# Edits to a nanobody designed against CyaY

The target was the bacterial iron-sulfur cluster assembly protein CyaY.

Target sequence: MNSHALDDSRYHTLADATFARIEQRLDDADLDFEVSGGVLTIEMDDGSKIILNRQPPVHEIWLAAKSGGFHFAWDGERWFSKRESASLDELLHRCIRLQGGPELGAP

Starting nanobody, numbered sequentially along the chain: EVKLVESGGGLVQPGGSLRLSCAASGSLSSFLEVGWYRQTPGKQRDLVADIRRGGDTNYGDSVKGRFTISRDNTKNTVYLQMNSLKPEDTAVYYCYGNGILKGAYWGQGTQVTVSS

Modelled complex:
């Protein structure tokens, strides 16, 4: 099914799966992170943070990093930012690298 | 903790104007971006406009050229000037801030109704 509008149930299913996958990627890269109240906080070695959280009112996932705030919507295949022309995985990896973190393995 | 409070909503005729305000209880400079979403009944919130800390603005396609976002750091307030209003602009307008330390903050919303 090709749909750009999600219902709430499908949004939560997709978001939960995405967060679980990202947590595994972070674990595989030996990055420190915390999950509390649906918010994933990555602790970088330089003391900075990268924050990923769910935004159910807009059916988005938001990323906050030193380089900026980013919003991603489901496009039918990926969480994507039209403003940045990049996926969540691409931008998260870029933000981690910019803040001194390691290469992440393939998603 | 930062709180965001919207004001300035109301009833206006098509073609009219309104200015929404979003007052922050803390410093606006602590946000990477601030902006507005709106929600019509039965739908999710849609982006209206945002302004980044560096001054870059972004607008939803349906409001470009009619709406202007701005901020006044001395008053800790974000403004949305809405001109040439159409019935399709009827919605609850929510202010938001995306912060580096705690993620996102949302206001409570203000109703805008565009009707004859």
């Amino acid at each position: 099914m090709n749909s750009h509008a999600l219902d709430d149930s499908r949004y939560h299913t997709l978001a939960d799966a995405t967060f679980a996958r990202i947590e595994q990627r972070l674990d595989d890269a030996d990055l420190d992170f915390e999950v509390s109240g649906g918010v994933l906080t990555i602790e970088m070695d330089d003391g900075s943070k990268i924050i990923l959280n769910r935004q159910p009112p807009v059916h988005e996932i938001w990323l906050a990093a030193k380089s900026g705030g980013f919003h991603f919507a489901w496009d039918g295949e990926r969480w994507f930012s039209k403003r940045e022309s990049a996926s969540l995985d691409e931008l998260l990896h870029r933000c981690i690298r910019l803040q001194g973190g390691p290469e992440l393995g393939a998603p | 903790e930062v709180k965001l409070v919207e004001s300035g909503g109301g009833l206006v005729q098509p073609g009219g104007s309104l200015r929404l305000s979003c007052a922050a209880s803390g410093s606006l400079s602590s946000f990477l971006e601030v902006g507005w979403y709106r929600q019509t009944p039965g739908k999710q919130r849609d982006l209206v406009a945002d302004i980044r800390r560096g001054g870059d603005t972004n607008y939803g396609d349906s409001v470009k050229g009619r709406f202007t976002i701005s901020r006044d750091n001395t008053k800790n307030t974000v403004y949305l000037q809405m001109n040439s209003l159409k019935p399709e602009d009827t919605a609850v307008y929510y202010c938001y801030g995306n912060g580096i330390l705690k993620g996102a903050y949302w206001g409570q919303g203000t109703q805008v109704t565009v009707s004859s």

All structures and outcomes described here were computed, and none was measured in an experiment.

## D56L and L101Y

D56L in CDR2 and L101Y in CDR3 left predicted affinity about level with that of the template, meaning the best design so far, here the starting nanobody. Position 56 lost a marginal contact with target R83, while position 101 exchanged a light touch on target I51 for packing against K49. Binder R45 also lost its backbone hydrogen bond to target P57. Neither edit was kept.

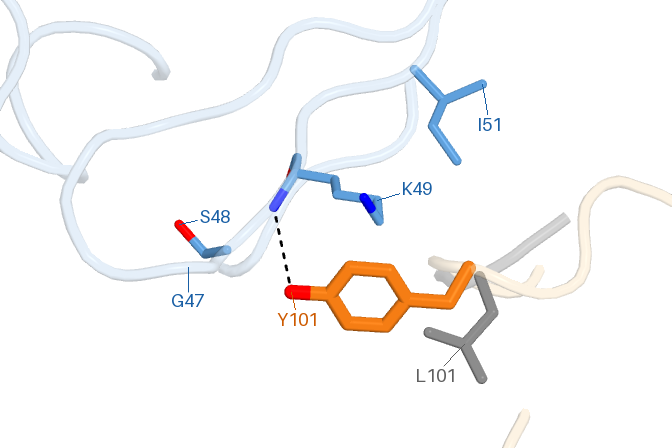
L101Y, with the old side chain in gray, the new one in orange and target G47, S48, K49 and I51 in blue. Here and below, any dashes link polar atoms that lie close in one sampled model; the text follows the consensus of the predictions, so the two can differ.

## E33Y and L101W

With E33Y in CDR1 and L101W in CDR3, predicted binding was far weaker. Binder E33 had packed against target H71 and hydrogen-bonded to it, whereas L101 had only grazed the target. The mutant could not be placed reliably on CyaY, so the lost carboxylate and the added bulk both remained possible causes.

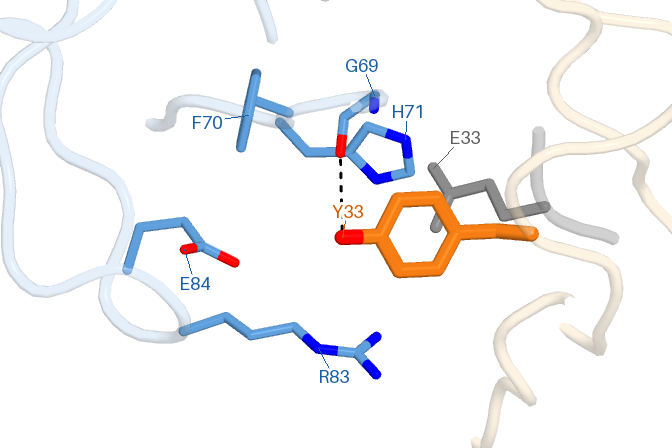
E33Y beside target G69, F70, H71, R83 and E84.

## D50L

Predicted affinity fell sharply with the single CDR2 edit D50L. The aspartate had formed a salt bridge with target R83, and without it no dependable binding orientation emerged. Leucine is similar in shape but uncharged, which suggested that the charge pair was an anchor of the interface.

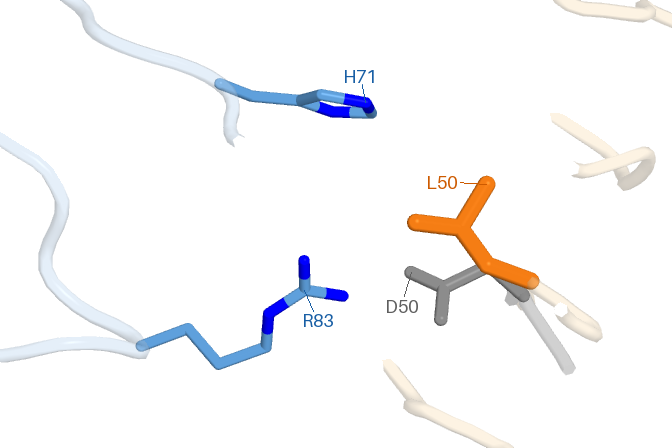
D50L beside target H71 and R83.

## T57N and G99L

The mutant carrying T57N in CDR2 and G99L in CDR3 roughly tied with the template in the prediction. Position 57 gave up a faint contact with target R83, and L99, despite its size, only brushed target A64 as glycine had. Binder N98 stopped packing against target W62. The template was retained.

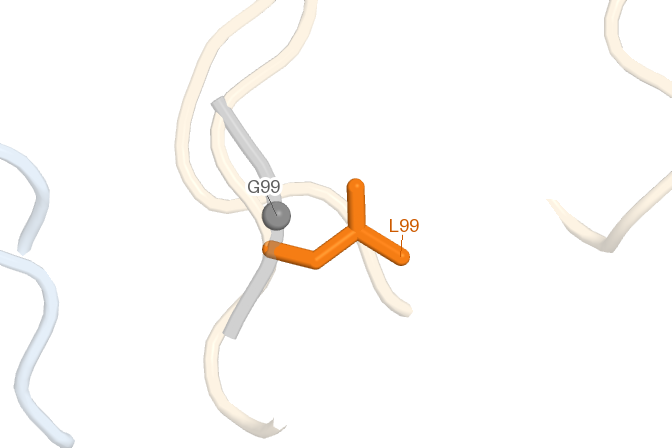
G99L, with no target residue near enough to be drawn.

## R52K and D56E

Two conservative CDR2 edits, R52K and D56E, weakened predicted binding. Binder R52 had lain against target R83, despite their like charges, and formed a salt bridge with target E84. Binder D56 had been peripheral. The mutant's placement was too uncertain to show what either replacement did.

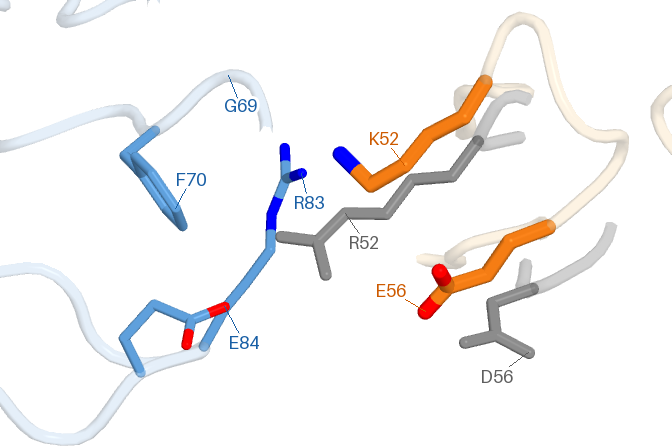
R52K and D56E near target G69, F70, R83 and E84.

## R52Y and G99K

R52Y combined with G99K came out behind in the prediction. Tyrosine could not reproduce the arginine's salt bridge to target E84, and lysine added length and charge where glycine had skimmed target A64. Either might have mattered, and there was no trustworthy complex to inspect.

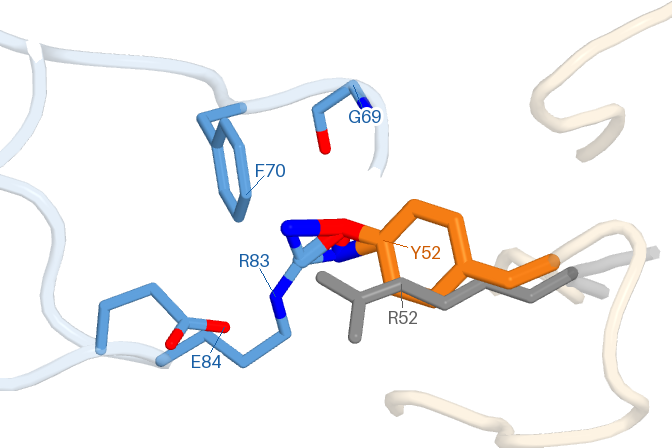
R52Y near target G69, F70, R83 and E84.

## R52K

On its own, R52K lowered predicted affinity. The binding orientation was again unresolved, showing that positive charge alone did not substitute for arginine. Its flat guanidinium group may have rested on target R83 while reaching E84, an arrangement that lysine would struggle to copy.

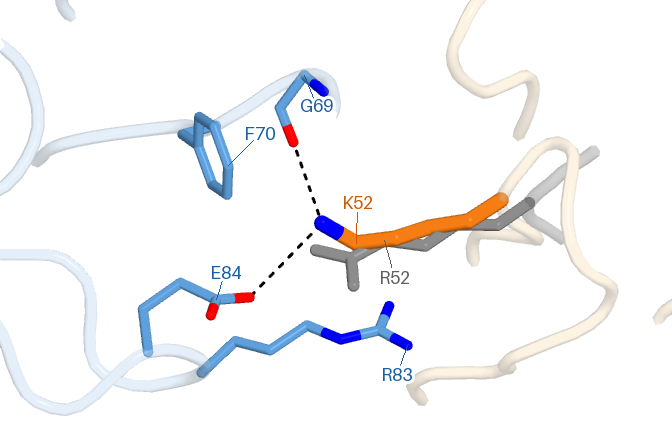
R52K near target G69, F70, R83 and E84.

## R52D and G99Y

Predicted binding was essentially unchanged by R52D with G99Y, and the pair was set aside. The charge reversal swapped partners: D52 formed a salt bridge with target R83 but sat near the like-charged E84. Y99 made no lasting contact. Elsewhere, binder E33 gained packing against target G69 and F70, while binder Y37 traded packing against target W62 and H71 for E60. Gains and losses may have cancelled.

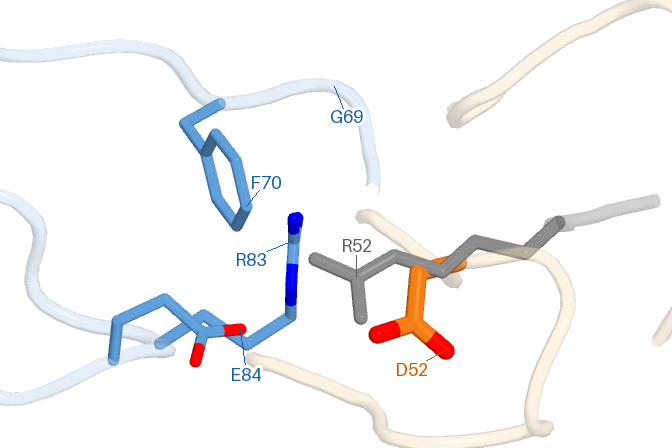
R52D near target G69, F70, R83 and E84.

## R52D and N98H

Predicted affinity rose when R52D was paired with N98H in CDR3, and this mutant became the template. D52 packed against target R83 and formed a salt bridge with it, replacing a like-charge encounter. H98 kept the asparagine's contact with target W62, reached G69 and hydrogen-bonded to H71, as suited a ring that is both flat and polar. Neither edit was tested alone, so the gain belonged to the pair.

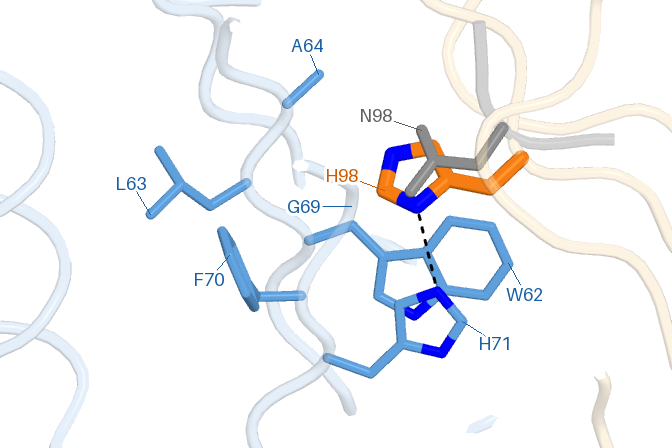
N98H among target W62, A64, G69 and H71.

## S30G and H98Q

S30G in CDR1, together with H98Q, made predicted binding weaker. Position 30 had no stable target contact before or after. Q98 preserved the histidine's contacts and added a hydrogen bond to the backbone of target L63, although binder Y37 lost its packing against target E60. These contacts did not clearly explain the decline.

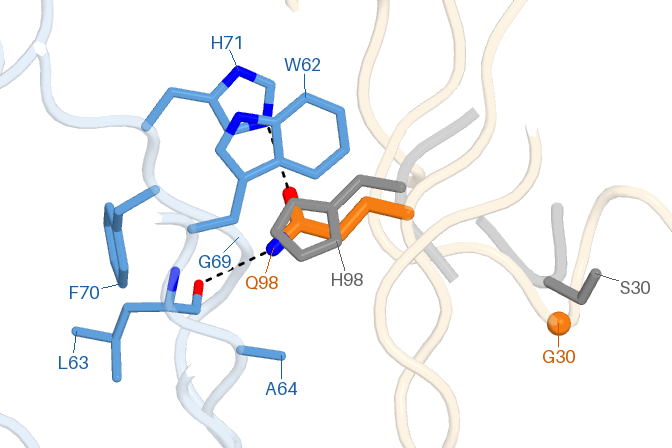
H98Q and S30G, with target W62, L63, G69 and H71.

## N58F

The CDR2 edit N58F came out ahead in the prediction and was carried forward. Asparagine had packed against target R83 alone, whereas phenylalanine covered both K82 and R83. The ring probably benefited from the long hydrocarbon portions of these charged side chains, enough to outweigh the loss of the hydrogen bond between binder H98 and target H71.

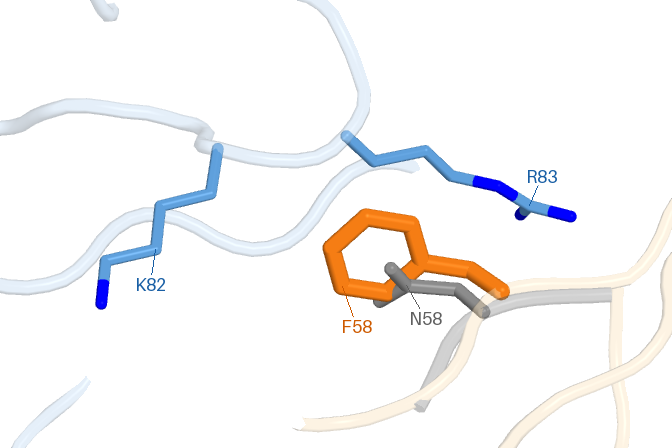
N58F beside target K82 and R83.

## I100L

I100L in CDR3 made little difference to predicted affinity, and the template stayed as it was. Leucine settled against target I51 and A64, which isoleucine had scarcely reached, and binder L101 gained contact with target K49. Closer packing here was not sufficient for a computed gain.

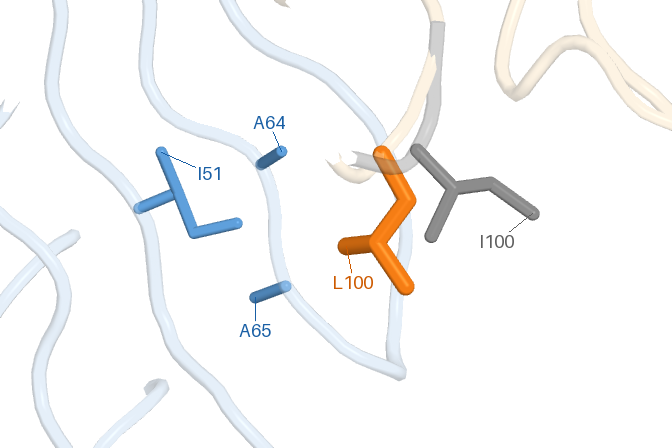
I100L beside target I51, A64 and A65.

## F58L

Predicted affinity fell with F58L. Leucine still lay against target R83 but no longer against K82, much like the original asparagine. Taken together, the three residues suggested that this position rewarded the reach of a broad ring more than hydrophobicity alone.

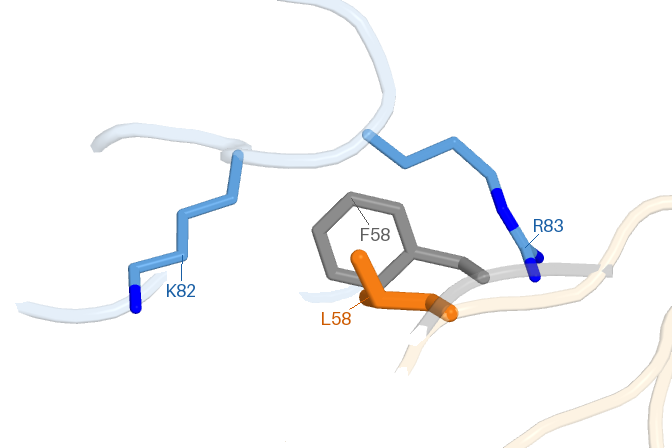
F58L beside target K82 and R83.

## I51E

With I51E in the binder's CDR2, predicted binding held steady, and the edit was not adopted. Isoleucine had made only glancing contact with target R83, and glutamate found no persistent partner. The salt bridge from binder D52 to target R83 disappeared without evident cost, hinting that it was dispensable.

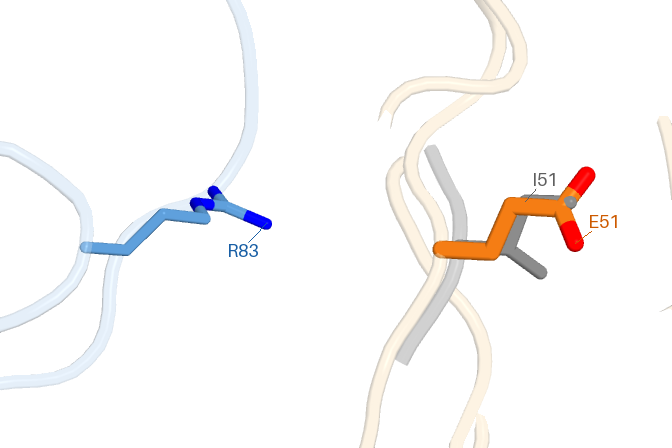
Binder edit I51E near target R83.

## D52H and G103K

D52H in CDR2 and G103K in CDR3 put the mutant far behind in the prediction. Histidine replaced the salt bridge to target R83 with packing and a hydrogen bond. G103 had lightly touched target N53, Q55 and W62, while K103 held no contact. The lost acid, the added positive charge or reduced loop flexibility could each have contributed.

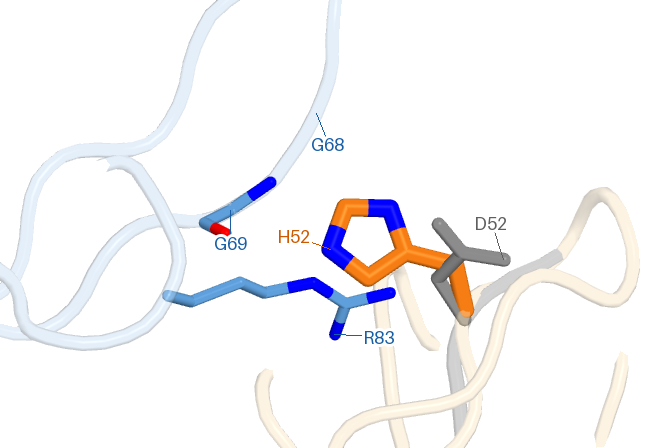
D52H near target G68, G69 and R83.

## F58Q and H98V

A large fall in predicted affinity followed F58Q with H98V. Q58 retained target R83 but lost K82, and V98 retained target W62 and A64 but lost G69. Removing both rings thus narrowed two separate patches of contact, although their shares of the loss could not be separated.

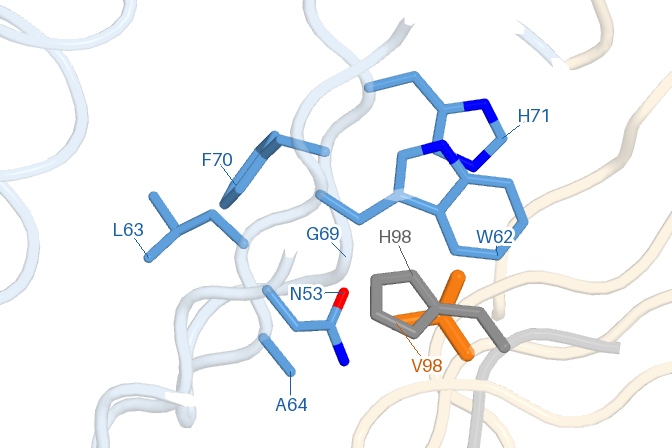
H98V among target W62, A64, G69 and H71.

## I100L and A104I

Predicted binding was stronger with the CDR3 edits I100L and A104I, and both entered the template. L100 packed against target I51, A64 and A65. Where alanine had met only target W62, I104 also reached N53 and Q55, and binder W106 regained a hydrogen bond to Q55. Because I100L alone had been neutral, the gain pointed to A104I, perhaps filling spare room, either independently or in concert with L100.

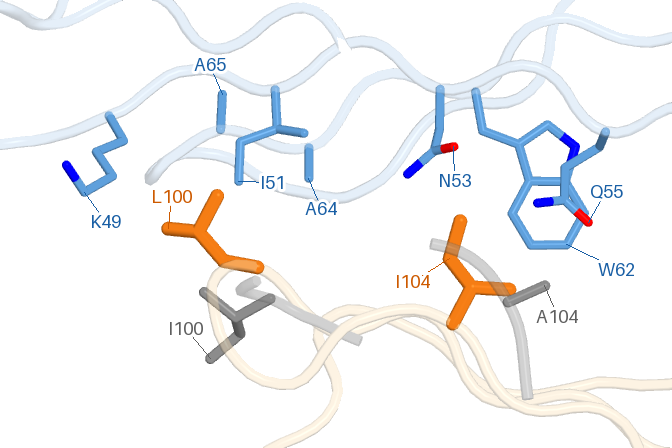
I100L and A104I against target I51, N53, Q55, W62, A64 and A65.

## D50Y and L100I

D50Y and the reversion L100I left predicted binding much weaker. Y50 lay against target H71 and R83 but could not form the aspartate's salt bridge, and binder E33 lost its own bridge to R83. I100 retreated to a slight contact with target I51. Given the earlier result for D50L, the missing charge was the likelier cause.

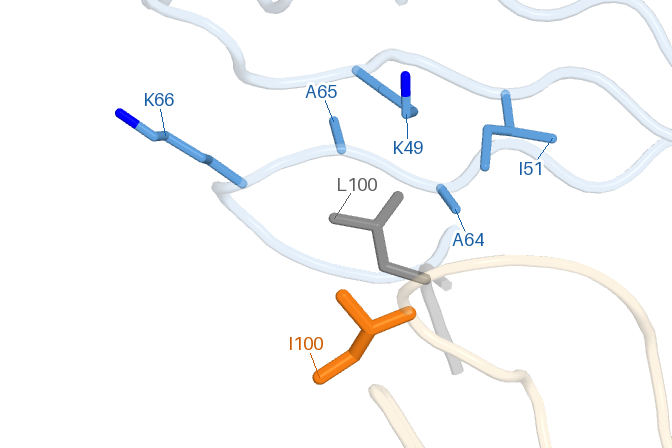
L100I near target K49, I51, A64, A65 and K66.

## E33W and H98V

The combination of E33W and H98V came out far behind in the prediction. Binder E33 had packed against target G69 and H71, hydrogen-bonded to H71 and paired with R83, while binder H98 had covered target W62, A64 and G69. No credible complex was obtained. Both positions had featured in earlier losses, but never in isolation.

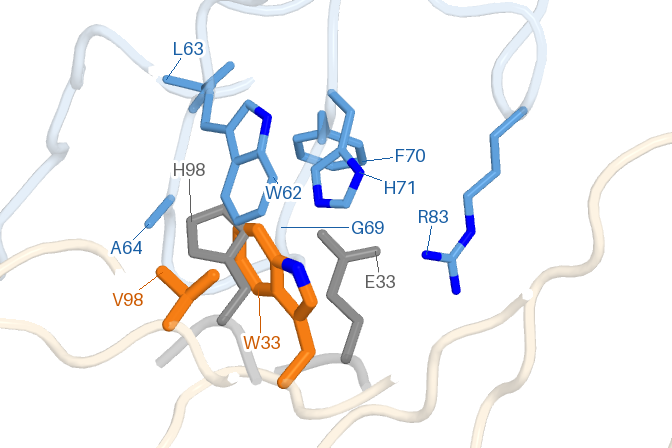
E33W and H98V among target W62, A64, G69, H71 and R83.

## The design carrying R52D, N58F, N98H, I100L and A104I

The best design overall combined these five edits. Its predicted binding was far stronger than that of the starting nanobody, and its interface was modelled with confidence.

Final sequence: EVKLVESGGGLVQPGGSLRLSCAASGSLSSFLEVGWYRQTPGKQRDLVADIDRGGDTFYGDSVKGRFTISRDNTKNTVYLQMNSLKPEDTAVYYCYGHGLLKGIYWGQGTQVTVSS

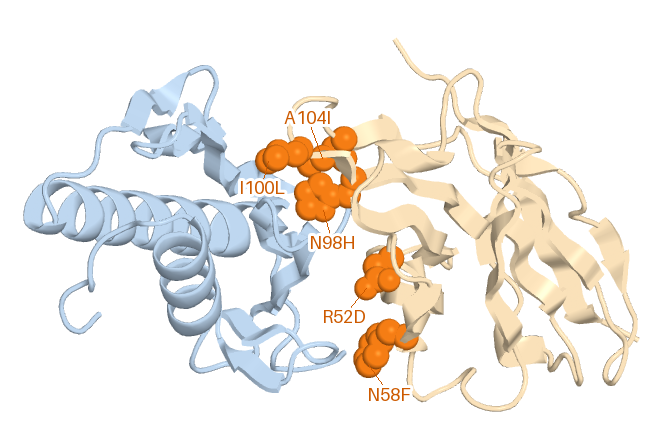
The whole final complex, with CyaY in pale blue, the nanobody in pale orange and the side chains that differ from the start as orange spheres.

Around target R83, the predictions favored acidic binder residues: D50 most clearly, E33, which also hydrogen-bonded to target H71, and less decisively D52. Beside them, position 58 did best with an aromatic ring spanning target K82 and R83.

Across the target's strands, the favored CDR3 had histidine at 98 over target W62, A64 and G69, and a larger aliphatic side chain at 104, accompanied by leucine at 100. The unedited binder aromatics Y37, Y96 and W106 surrounded target W62, while binder L32, Q44, R45 and L101 completed the interface.

The predictions argued against removing the acid at 50, placing lysine at 52 or giving up the ring at 58. On the weaker evidence of paired edits, they also disfavored bulky aromatics at 33, glutamine or valine at 98, and D52H with G103K. Edits at the marginal binder positions 51, 56, 57 and 99 brought no predicted benefit, and an added contact did not by itself ensure higher computed affinity.